Side-chain replacements in a minibinder against NasT

The target was the response regulator NasT from Klebsiella pneumoniae.

Target sequence: MEEQLIDDLLDATDALLADDAPGWQAGEEDDCVTPRLDKQLLPLVRQQAYELQQLSSQLASLKDALEERKLIEKAKSLLMTHQGMQEEQAWQTLRKMAMDKNQRMVEIARALLMVKAIWPLTPKE

Starting binder sequence: SSEDEKIIKTLKGLAFLVDVLKDWVEDIKNNGDDSEEEREAAKKLIKFLIEGAKKVIDMIENKPDLSEDERELLREFKKAKKTLEELLEELENA

The two are predicted to dock like this:
């Protein structure tokens, strides 16, 4: 669900749940079940929209983490393929470089991939 | 141009890695840590960066007419390569 749709729903239900919400009630002496269902149903819809907003935010964070992990995996593969490092050695190299500069591992990975982009201009053994 | 943009990105990445490697080599030297694997990994990476910098330097130097911007890029790549060579020597002597 798009984040804009969730925001729109929350805005709409907030307006409907306001104490001065327009004309949803049949009057002061309302014996119709419909106005009571509206007041009971709208808080539930609002709660669900809030939970969807939280889930959407969590999904966005997970997508960002996956993209960063992909970059780190590419940098690890570069060290293994072009430097003859074992997987553990490549991982420890990235980690050590990040720790020594107090940088995130993805920043080290980005720098390695930037350098790699031009490095071999010809097919290579 | 698109090729100039790649060279500038490469210099940015190289400069960052040189700064990182300065700290890593200093850490190896100061700790007295005899982790041969750590020192060997740093040497491998430094040699890789030296070779790459040499290839970029050769590519720029082979152009018939260098602009002032291209001459500045050449100076920066040569500076980075020299720093990497000094770091490698420090690790070989440590």
């Amino acid at each position: 669900m798009e984040e804009q749709l969730i925001d729109d729903l929350l805005d709409a239900t907030d307006a409907l749940l306001a104490d001065d919400a327009p004309g949803w009630q049949a009057g002061e002496e309302d014996d119709c079940v419909t106005p009571r269902l509206d007041k009971q149903l709208l808080p539930l819809v609002r709660q669900q929209a809030y939970e969807l907003q939280q889930l959407s935010s969590q999904l966005a964070s997970l997508k960002d983490a996956l993209e960063e992990r992909k970059l780190i995996e590419k940098a690890k593969s570069l060290l293994m393929t072009h430097q003859g490092m074992q997987e553990e050695q490549a991982w420890q190299t990235l980690r050590k470089m990040a720790m020594d500069k107090n940088q995130r591992m993805v920043e080290i990975a980005r720098a390695l991939l930037m350098v790699k982009a031009i490095w071999p201009l010809t097919p290579k053994e | 141009s698109s090729e100039d943009e790649k060279i500038i990105k490469t210099l940015k990445g190289l400069a960052f890695l040189v700064d990182v490697l300065k700290d890593w080599v200093e850490d190896i030297k100061n700790n007295g840590d005899d982790s041969e694997e750590e020192r060997e990994a740093a040497k491998k990476l430094i040699k890789f960066l030296i070779e790459g910098a040499k290839k970029v330097i050769d590519m720029i130097e082979n152009k018939p007419d260098l602009s002032e911007d291209e001459r500045e890029l050449l100076r920066e790549f040569k500076k980075a390569k020299k720093t990497l060579e000094e770091l490698l020597e420090e690790l070989e002597n440590a």

Nothing was measured: all structures and binding effects here were computed predictions.

The first round changed lysine 44 to leucine and methionine 59 to isoleucine, both in the binder's second helix. The lysine had grazed the target's Gln83, Gly84 and Gln89, and the methionine its Ile118 and Leu121. With these replacements, the predicted complex was weaker. No reliable pose emerged to explain why, and the starting sequence remained the working design.

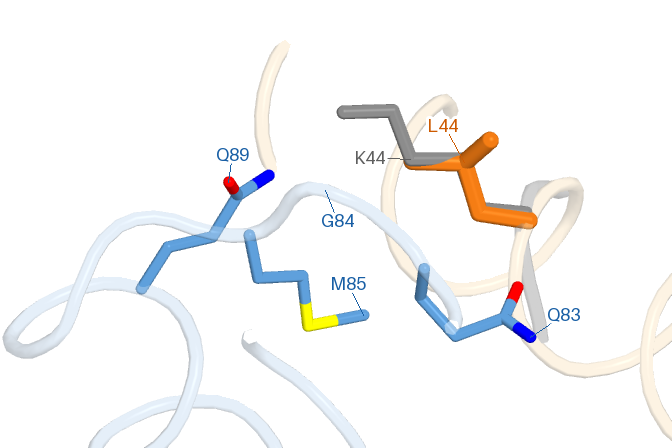
Lysine 44 to leucine near target Gln83, Gly84, Met85 and Gln89, with the old side chain gray, the new one orange and target residues blue. Throughout, dashed lines are the polar contacts of just the one model drawn; a bond that most other predictions lack is treated as absent in the text.

Next came valine 20 to glutamate in the first helix and leucine 45 to phenylalanine in the second. Both had rested on the target's Met97, the valine also on Lys101 and Ile108. Predicted binding was preserved. The glutamate traded target Lys101 for a salt bridge with Arg104, and the ring reached target Leu79 and Leu112. The new contacts brought no net gain, and neither replacement was kept.

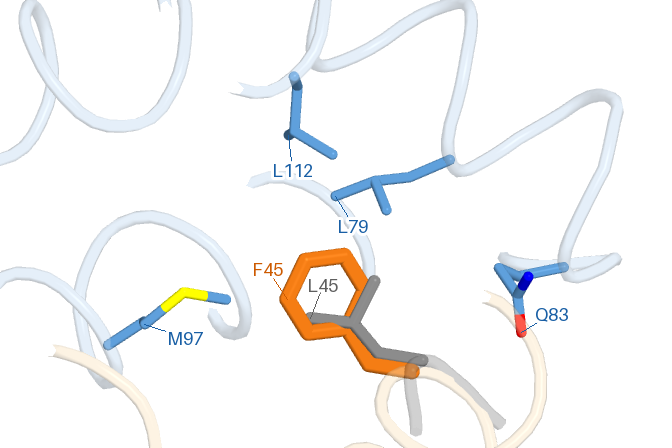
Leucine 45 to phenylalanine beside target Leu79, Gln83, Met97 and Leu112.

Round three paired leucine 17 to phenylalanine with phenylalanine 48 to tyrosine. The leucine had packed against target Ala111 and Leu112, and the phenylalanine against Leu78, Gln83 and Trp119. Afterward, the binder was expected to bind more loosely. It had no dependable pose; extra bulk or a hydroxyl may have suited these largely nonpolar sites poorly.

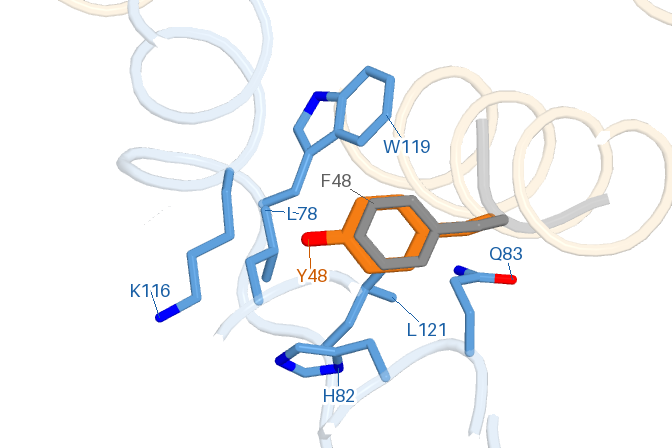
Phenylalanine 48 to tyrosine among target Leu78, His82, Gln83, Lys116, Trp119 and Leu121.

Round four tried leucine 14 to lysine, at the edge of target Val115, and valine 20 to isoleucine, against target Met97, Lys101 and Ile108. The variant was predicted to bind worse. Its placement was uncertain, though a charge beside a nonpolar target residue was one possible cost.

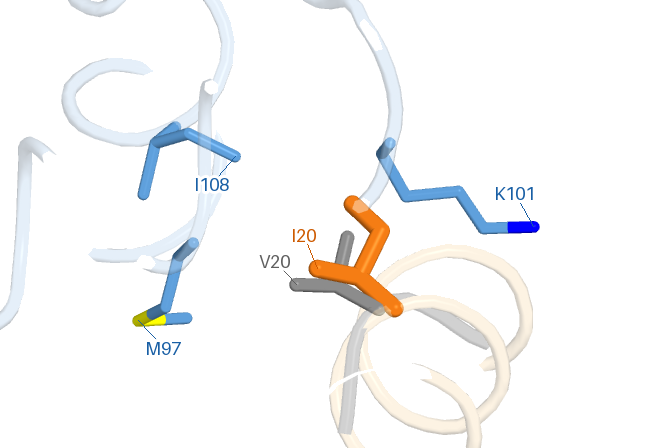
Valine 20 to isoleucine, overlaid on the earlier pose, with target Met97, Lys101 and Ile108.

Round five took phenylalanine 16 to tyrosine and lysine 44 to isoleucine. The ring had covered target Gln103, Glu107, Ile108 and Ala111, while the lysine had skimmed the region around Gln83. The pair was predicted to be neutral for binding. The tyrosine kept its target partners except Gln103, and the isoleucine settled against Gln83. This partly polar surface apparently tolerated a hydroxyl, but the working design stayed unchanged.

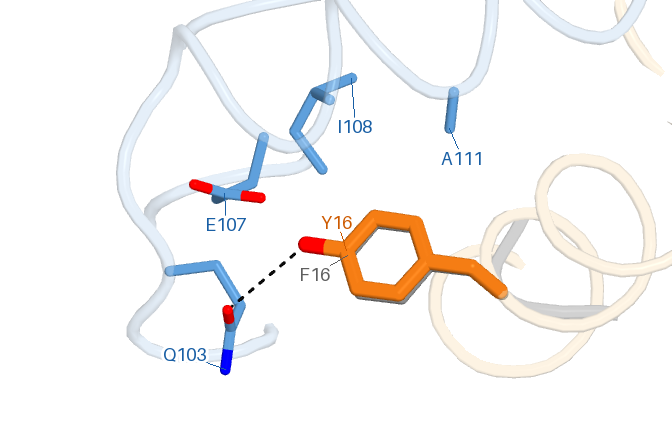
Phenylalanine 16 to tyrosine over target Gln103, Glu107, Ile108 and Ala111.

Round six combined lysine 9 to isoleucine with leucine 49 to tyrosine. The lysine had brushed target Met114, and the leucine Val115 and Trp119. Once both were introduced, the modelled complex was weaker. No trustworthy pose was found, so crowding by the tyrosine remained a guess.

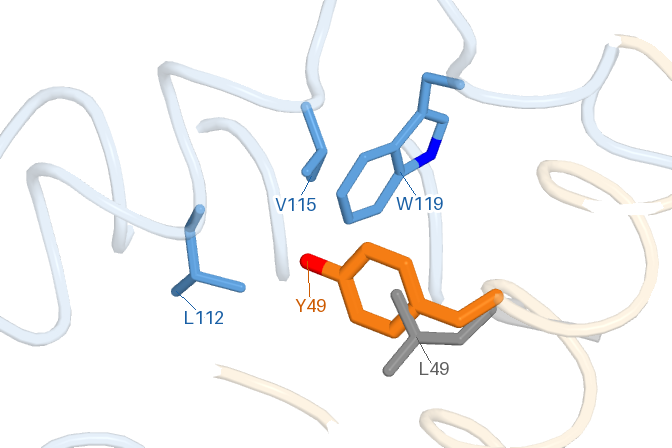
Leucine 49 to tyrosine near target Leu112, Val115 and Trp119.

Round seven changed aspartate 23 to alanine and glutamate 37 to aspartate. Aspartate 23 had formed a salt bridge with target Lys101, and the glutamate had only grazed Gln89. Predicted binding improved, and this became the working design. The alanine still touched target Lys101, and the new aspartate still grazed Gln89. Alanine favors helices, and removing a charge near target Asp100 may have eased repulsion, though neither replacement was tested alone.

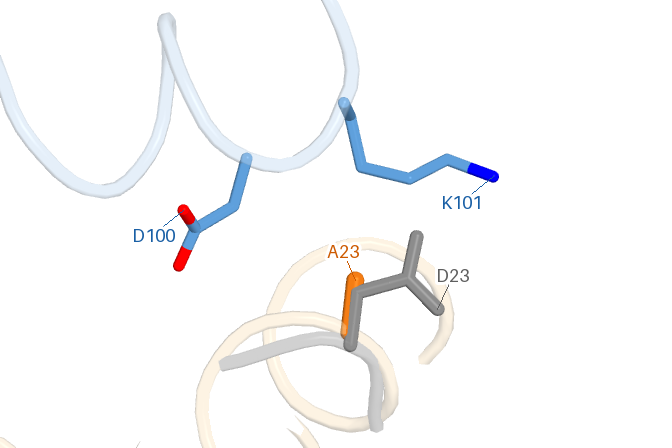
Aspartate 23 to alanine beside target Asp100 and Lys101.

Round eight introduced threonine 10 to tyrosine and valine 56 to tyrosine. The threonine had hydrogen-bonded to the backbone of target Met114 and packed against Ile118 and Trp119; the valine had also met Trp119. The binder was then expected to bind far more loosely. No credible pose remained. The large rings probably did not fit, and tyrosine was unlikely to reproduce the threonine's short-range hydrogen bond.

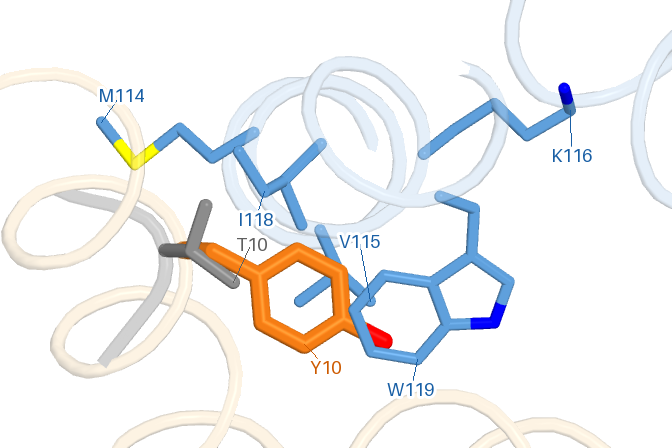
Threonine 10 to tyrosine, overlaid on the earlier pose, with target Met114, Val115, Lys116, Ile118 and Trp119.

Round nine tested leucine 14 to alanine, near target Val115, and phenylalanine 48 to leucine, against target Leu78, Gln83 and Trp119. This variant was predicted to bind much worse. It could not be placed reliably. Losing the ring may have left a hollow at the interface, and the alanine may have loosened the binder's own packing.

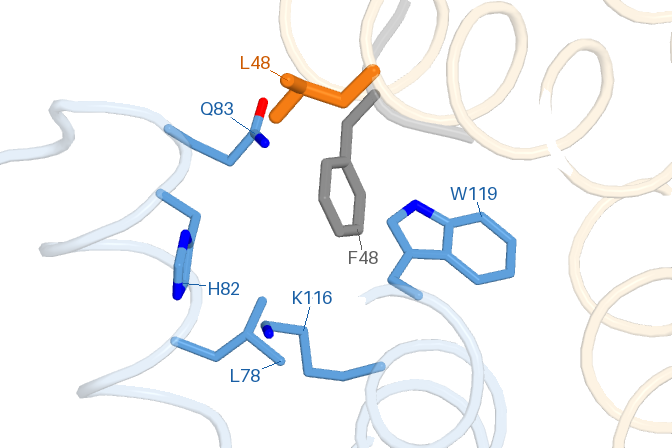
Phenylalanine 48 to leucine, overlaid on the earlier pose, with target Leu78, His82, Gln83, Lys116 and Trp119.

Round ten made leucine 17 to tryptophan and lysine 55 to tyrosine. The leucine had lain against target Ala111 and Leu112, and the lysine against Thr122. Together they were predicted to be strongly detrimental. The pose was again unresolved. Both aromatic replacements at binder position 17 had accompanied losses, suggesting limited room there.

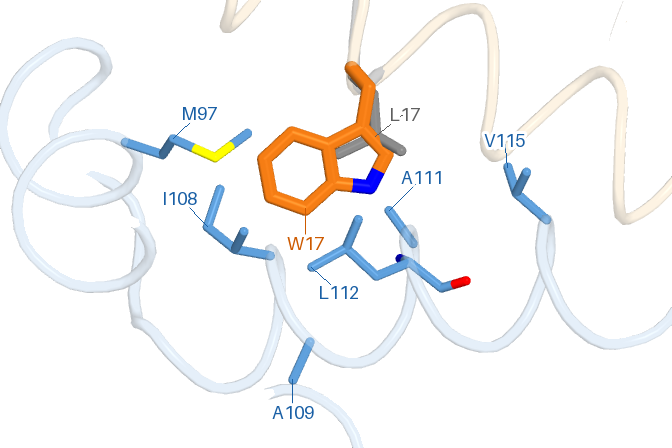
Leucine 17 to tryptophan, overlaid on the earlier pose, with target Met97, Ile108, Ala109, Ala111, Leu112 and Val115.

Round eleven repeated lysine 55 to tyrosine, beside target Thr122, now with valine 20 to phenylalanine, against target Met97, Lys101 and Ile108. The computed complex was weaker. The tyrosine made only a glancing contact with target Ile118. The new phenylalanine added target Gln103, but the binder's Phe16 lost both Gln103 and Ile108, suggesting that neighboring rings competed for one surface.

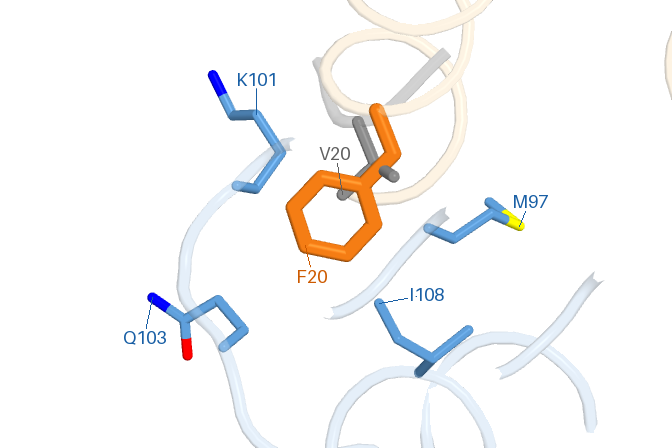
Valine 20 to phenylalanine among target Met97, Lys101, Gln103 and Ile108.

Round twelve changed lysine 44 to arginine and alanine 53 to glutamate. The lysine had lightly touched target Gln83, Gly84 and Gln89, and the alanine Trp119. Predicted binding was severely impaired. There was no firm pose to inspect, but a longer, charged side chain may have been hard to accommodate in the alanine's place.

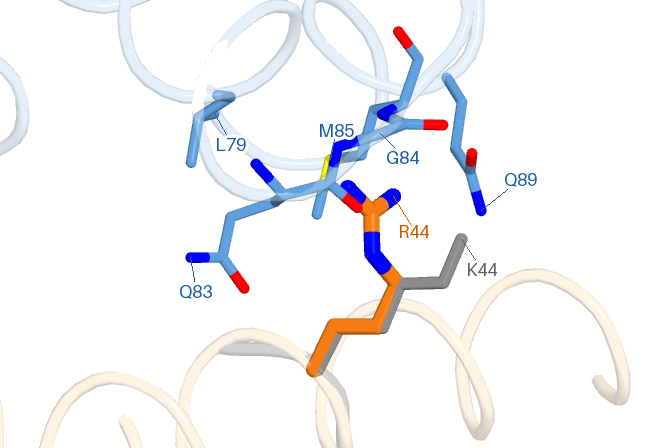
Lysine 44 to arginine, overlaid on the earlier pose, with target Leu79, Gln83, Gly84, Met85 and Gln89.

Round thirteen joined glutamate 38 to aspartate with leucine 45 to phenylalanine. The glutamate had packed against target Lys96, and the leucine against Met97. With this pair, looser binding was expected. The aspartate formed a salt bridge with target Lys96 and the ring again added Leu79 and Leu112, while the binder's Asp19 lost its salt bridge to target Lys101. These contacts did not clearly explain the decline.

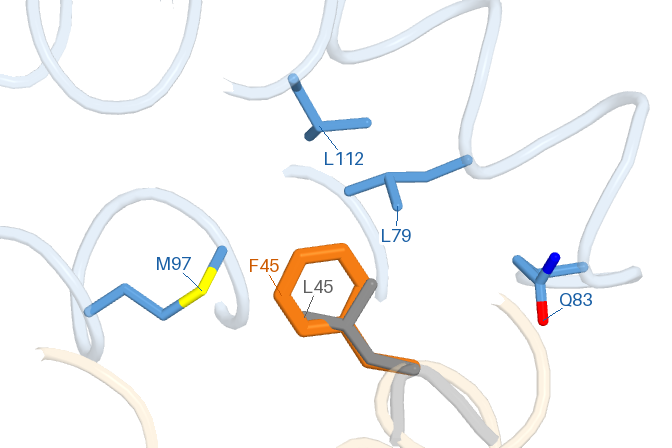
Leucine 45 to phenylalanine with target Leu79, Gln83, Met97 and Leu112.

Round fourteen tried lysine 9 to glutamate, at the fringe of target Met114, and valine 56 to alanine, against target Trp119. The variant was predicted to bind far better and became the working design. The glutamate packed against target Met114 and the alanine against Ile118. The binder's Phe48 gained target Val115 and Lys116, and its Lys6 reached Leu121, although some contacts lapsed, including the Asp19 salt bridge. The smaller alanine may have let the second helix sit closer, but its share could not be separated from the glutamate's.

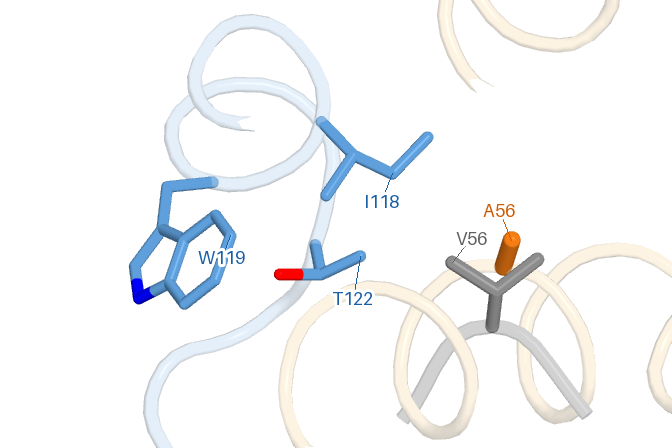
Valine 56 to alanine near target Ile118, Trp119 and Thr122.

Round fifteen made leucine 14 to phenylalanine and phenylalanine 16 to leucine. The leucine had brushed target Val115, and the ring had spanned Gln103, Glu107, Ile108 and Ala111. The exchange was predicted to be detrimental. The new ring packed against target Val115, but the new leucine missed Ile108, and the binder's Glu9 and Glu38 lost their packing against target Met114 and Lys96. An aromatic residue seemed more useful at position 16 than at 14.

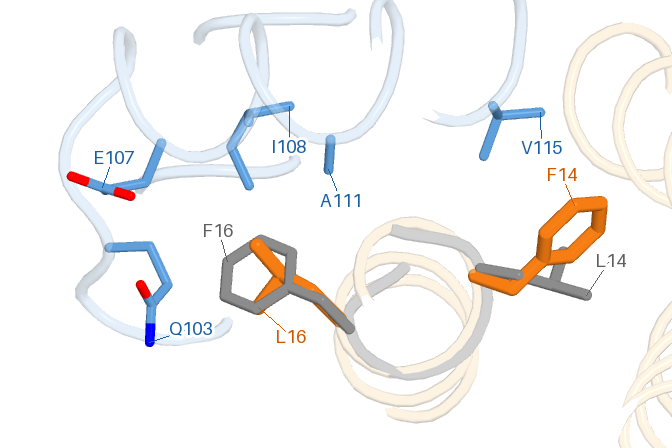
Phenylalanine 16 to leucine and leucine 14 to phenylalanine, with target Gln103, Glu107, Ile108, Ala111 and Val115.

Round sixteen brought alanine 41 to tyrosine and phenylalanine 48 to tyrosine. The alanine had grazed target Met85, Gln89 and Thr93; the phenylalanine had nestled among Leu78, Gln83, Val115, Lys116 and Trp119. With both in place, the modelled complex was much weaker. The tyrosines hydrogen-bonded to target Gln89 and Trp119, respectively, but Tyr48 lost target Val115 and Lys116. The binder's Glu51 let go of target Trp119, and its Lys55 and Ala56 of Ile118. The new hydrogen bonds apparently did not repay the lost packing.

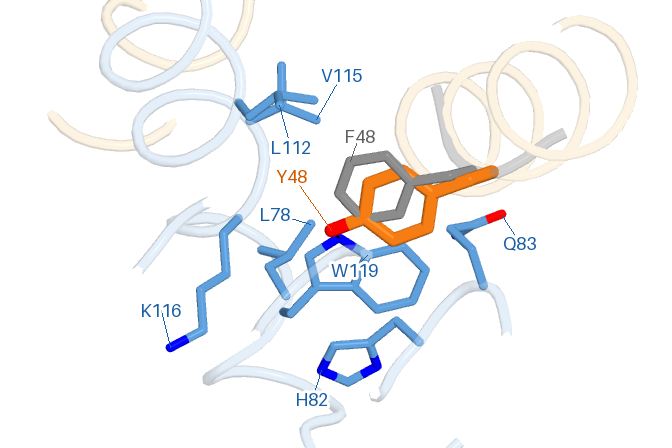
Phenylalanine 48 to tyrosine among target Leu78, His82, Gln83, Leu112, Val115, Lys116 and Trp119.

Round seventeen combined leucine 45 to valine with methionine 59 to isoleucine. The leucine had touched target Met97, and the methionine Ile118, Leu121 and Thr122. Predicted binding improved, and both were kept. Each retained its partners, while the binder's Thr10 regained target Ile118 and its Phe48 reached Leu112. The smaller valine may have made room for that ring. The isoleucine had accompanied a loss in round one, so any benefit from it probably depended on context.

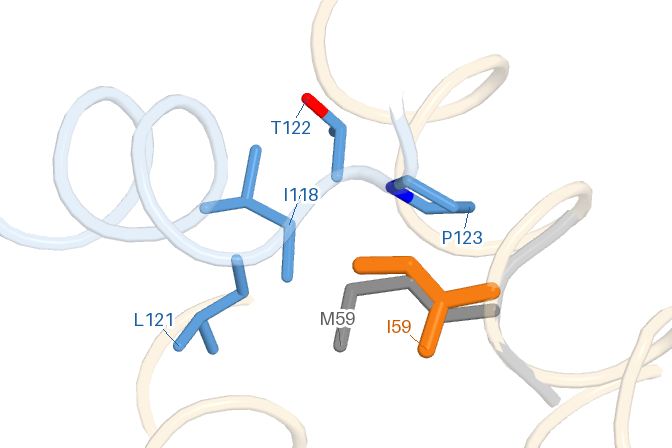
Methionine 59 to isoleucine beside target Ile118, Leu121, Thr122 and Pro123.

This was the best design overall, with a confidently modelled interface and far better predicted binding than the start. It carried the replacements from rounds seven, fourteen and seventeen.

Final binder sequence: SSEDEKIIETLKGLAFLVDVLKAWVEDIKNNGDDSEDEREAAKKVIKFLIEGAKKAIDIIENKPDLSEDERELLREFKKAKKTLEELLEELENA

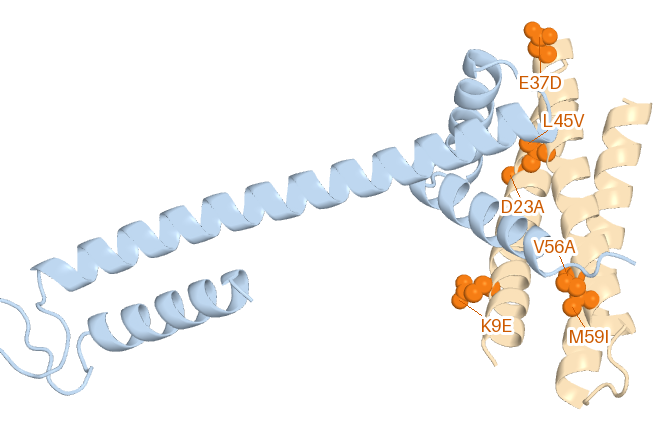
The final complex, with the target pale blue, the binder pale orange and side chains that differ from the start as orange spheres.

The predictions favored close, mostly nonpolar packing, although paired replacements left individual preferences tentative. On the binder's first helix, they favored Thr10 bonding to the backbone of target Met114, an aromatic residue at 16 over target Ile108 and Ala111, leucines at 14 and 17, and a compact Val20 against target Met97. The binder's Trp24, never varied, covered target Thr93, Lys96 and Met97, and its Asp27 and Glu38 paired with that lysine. On the second helix, they favored Phe48 between target Leu78 and Trp119, Val45 against Met97, and a small Ala56 with Ile59 against Ile118. Binder Glu9 and Ala23 also belonged to the favored combinations. The predictions argued against replacing the binder's Phe48, placing rings at its positions 10, 17, 20, 55 or 56, and giving up snug packing for an extra hydrogen bond.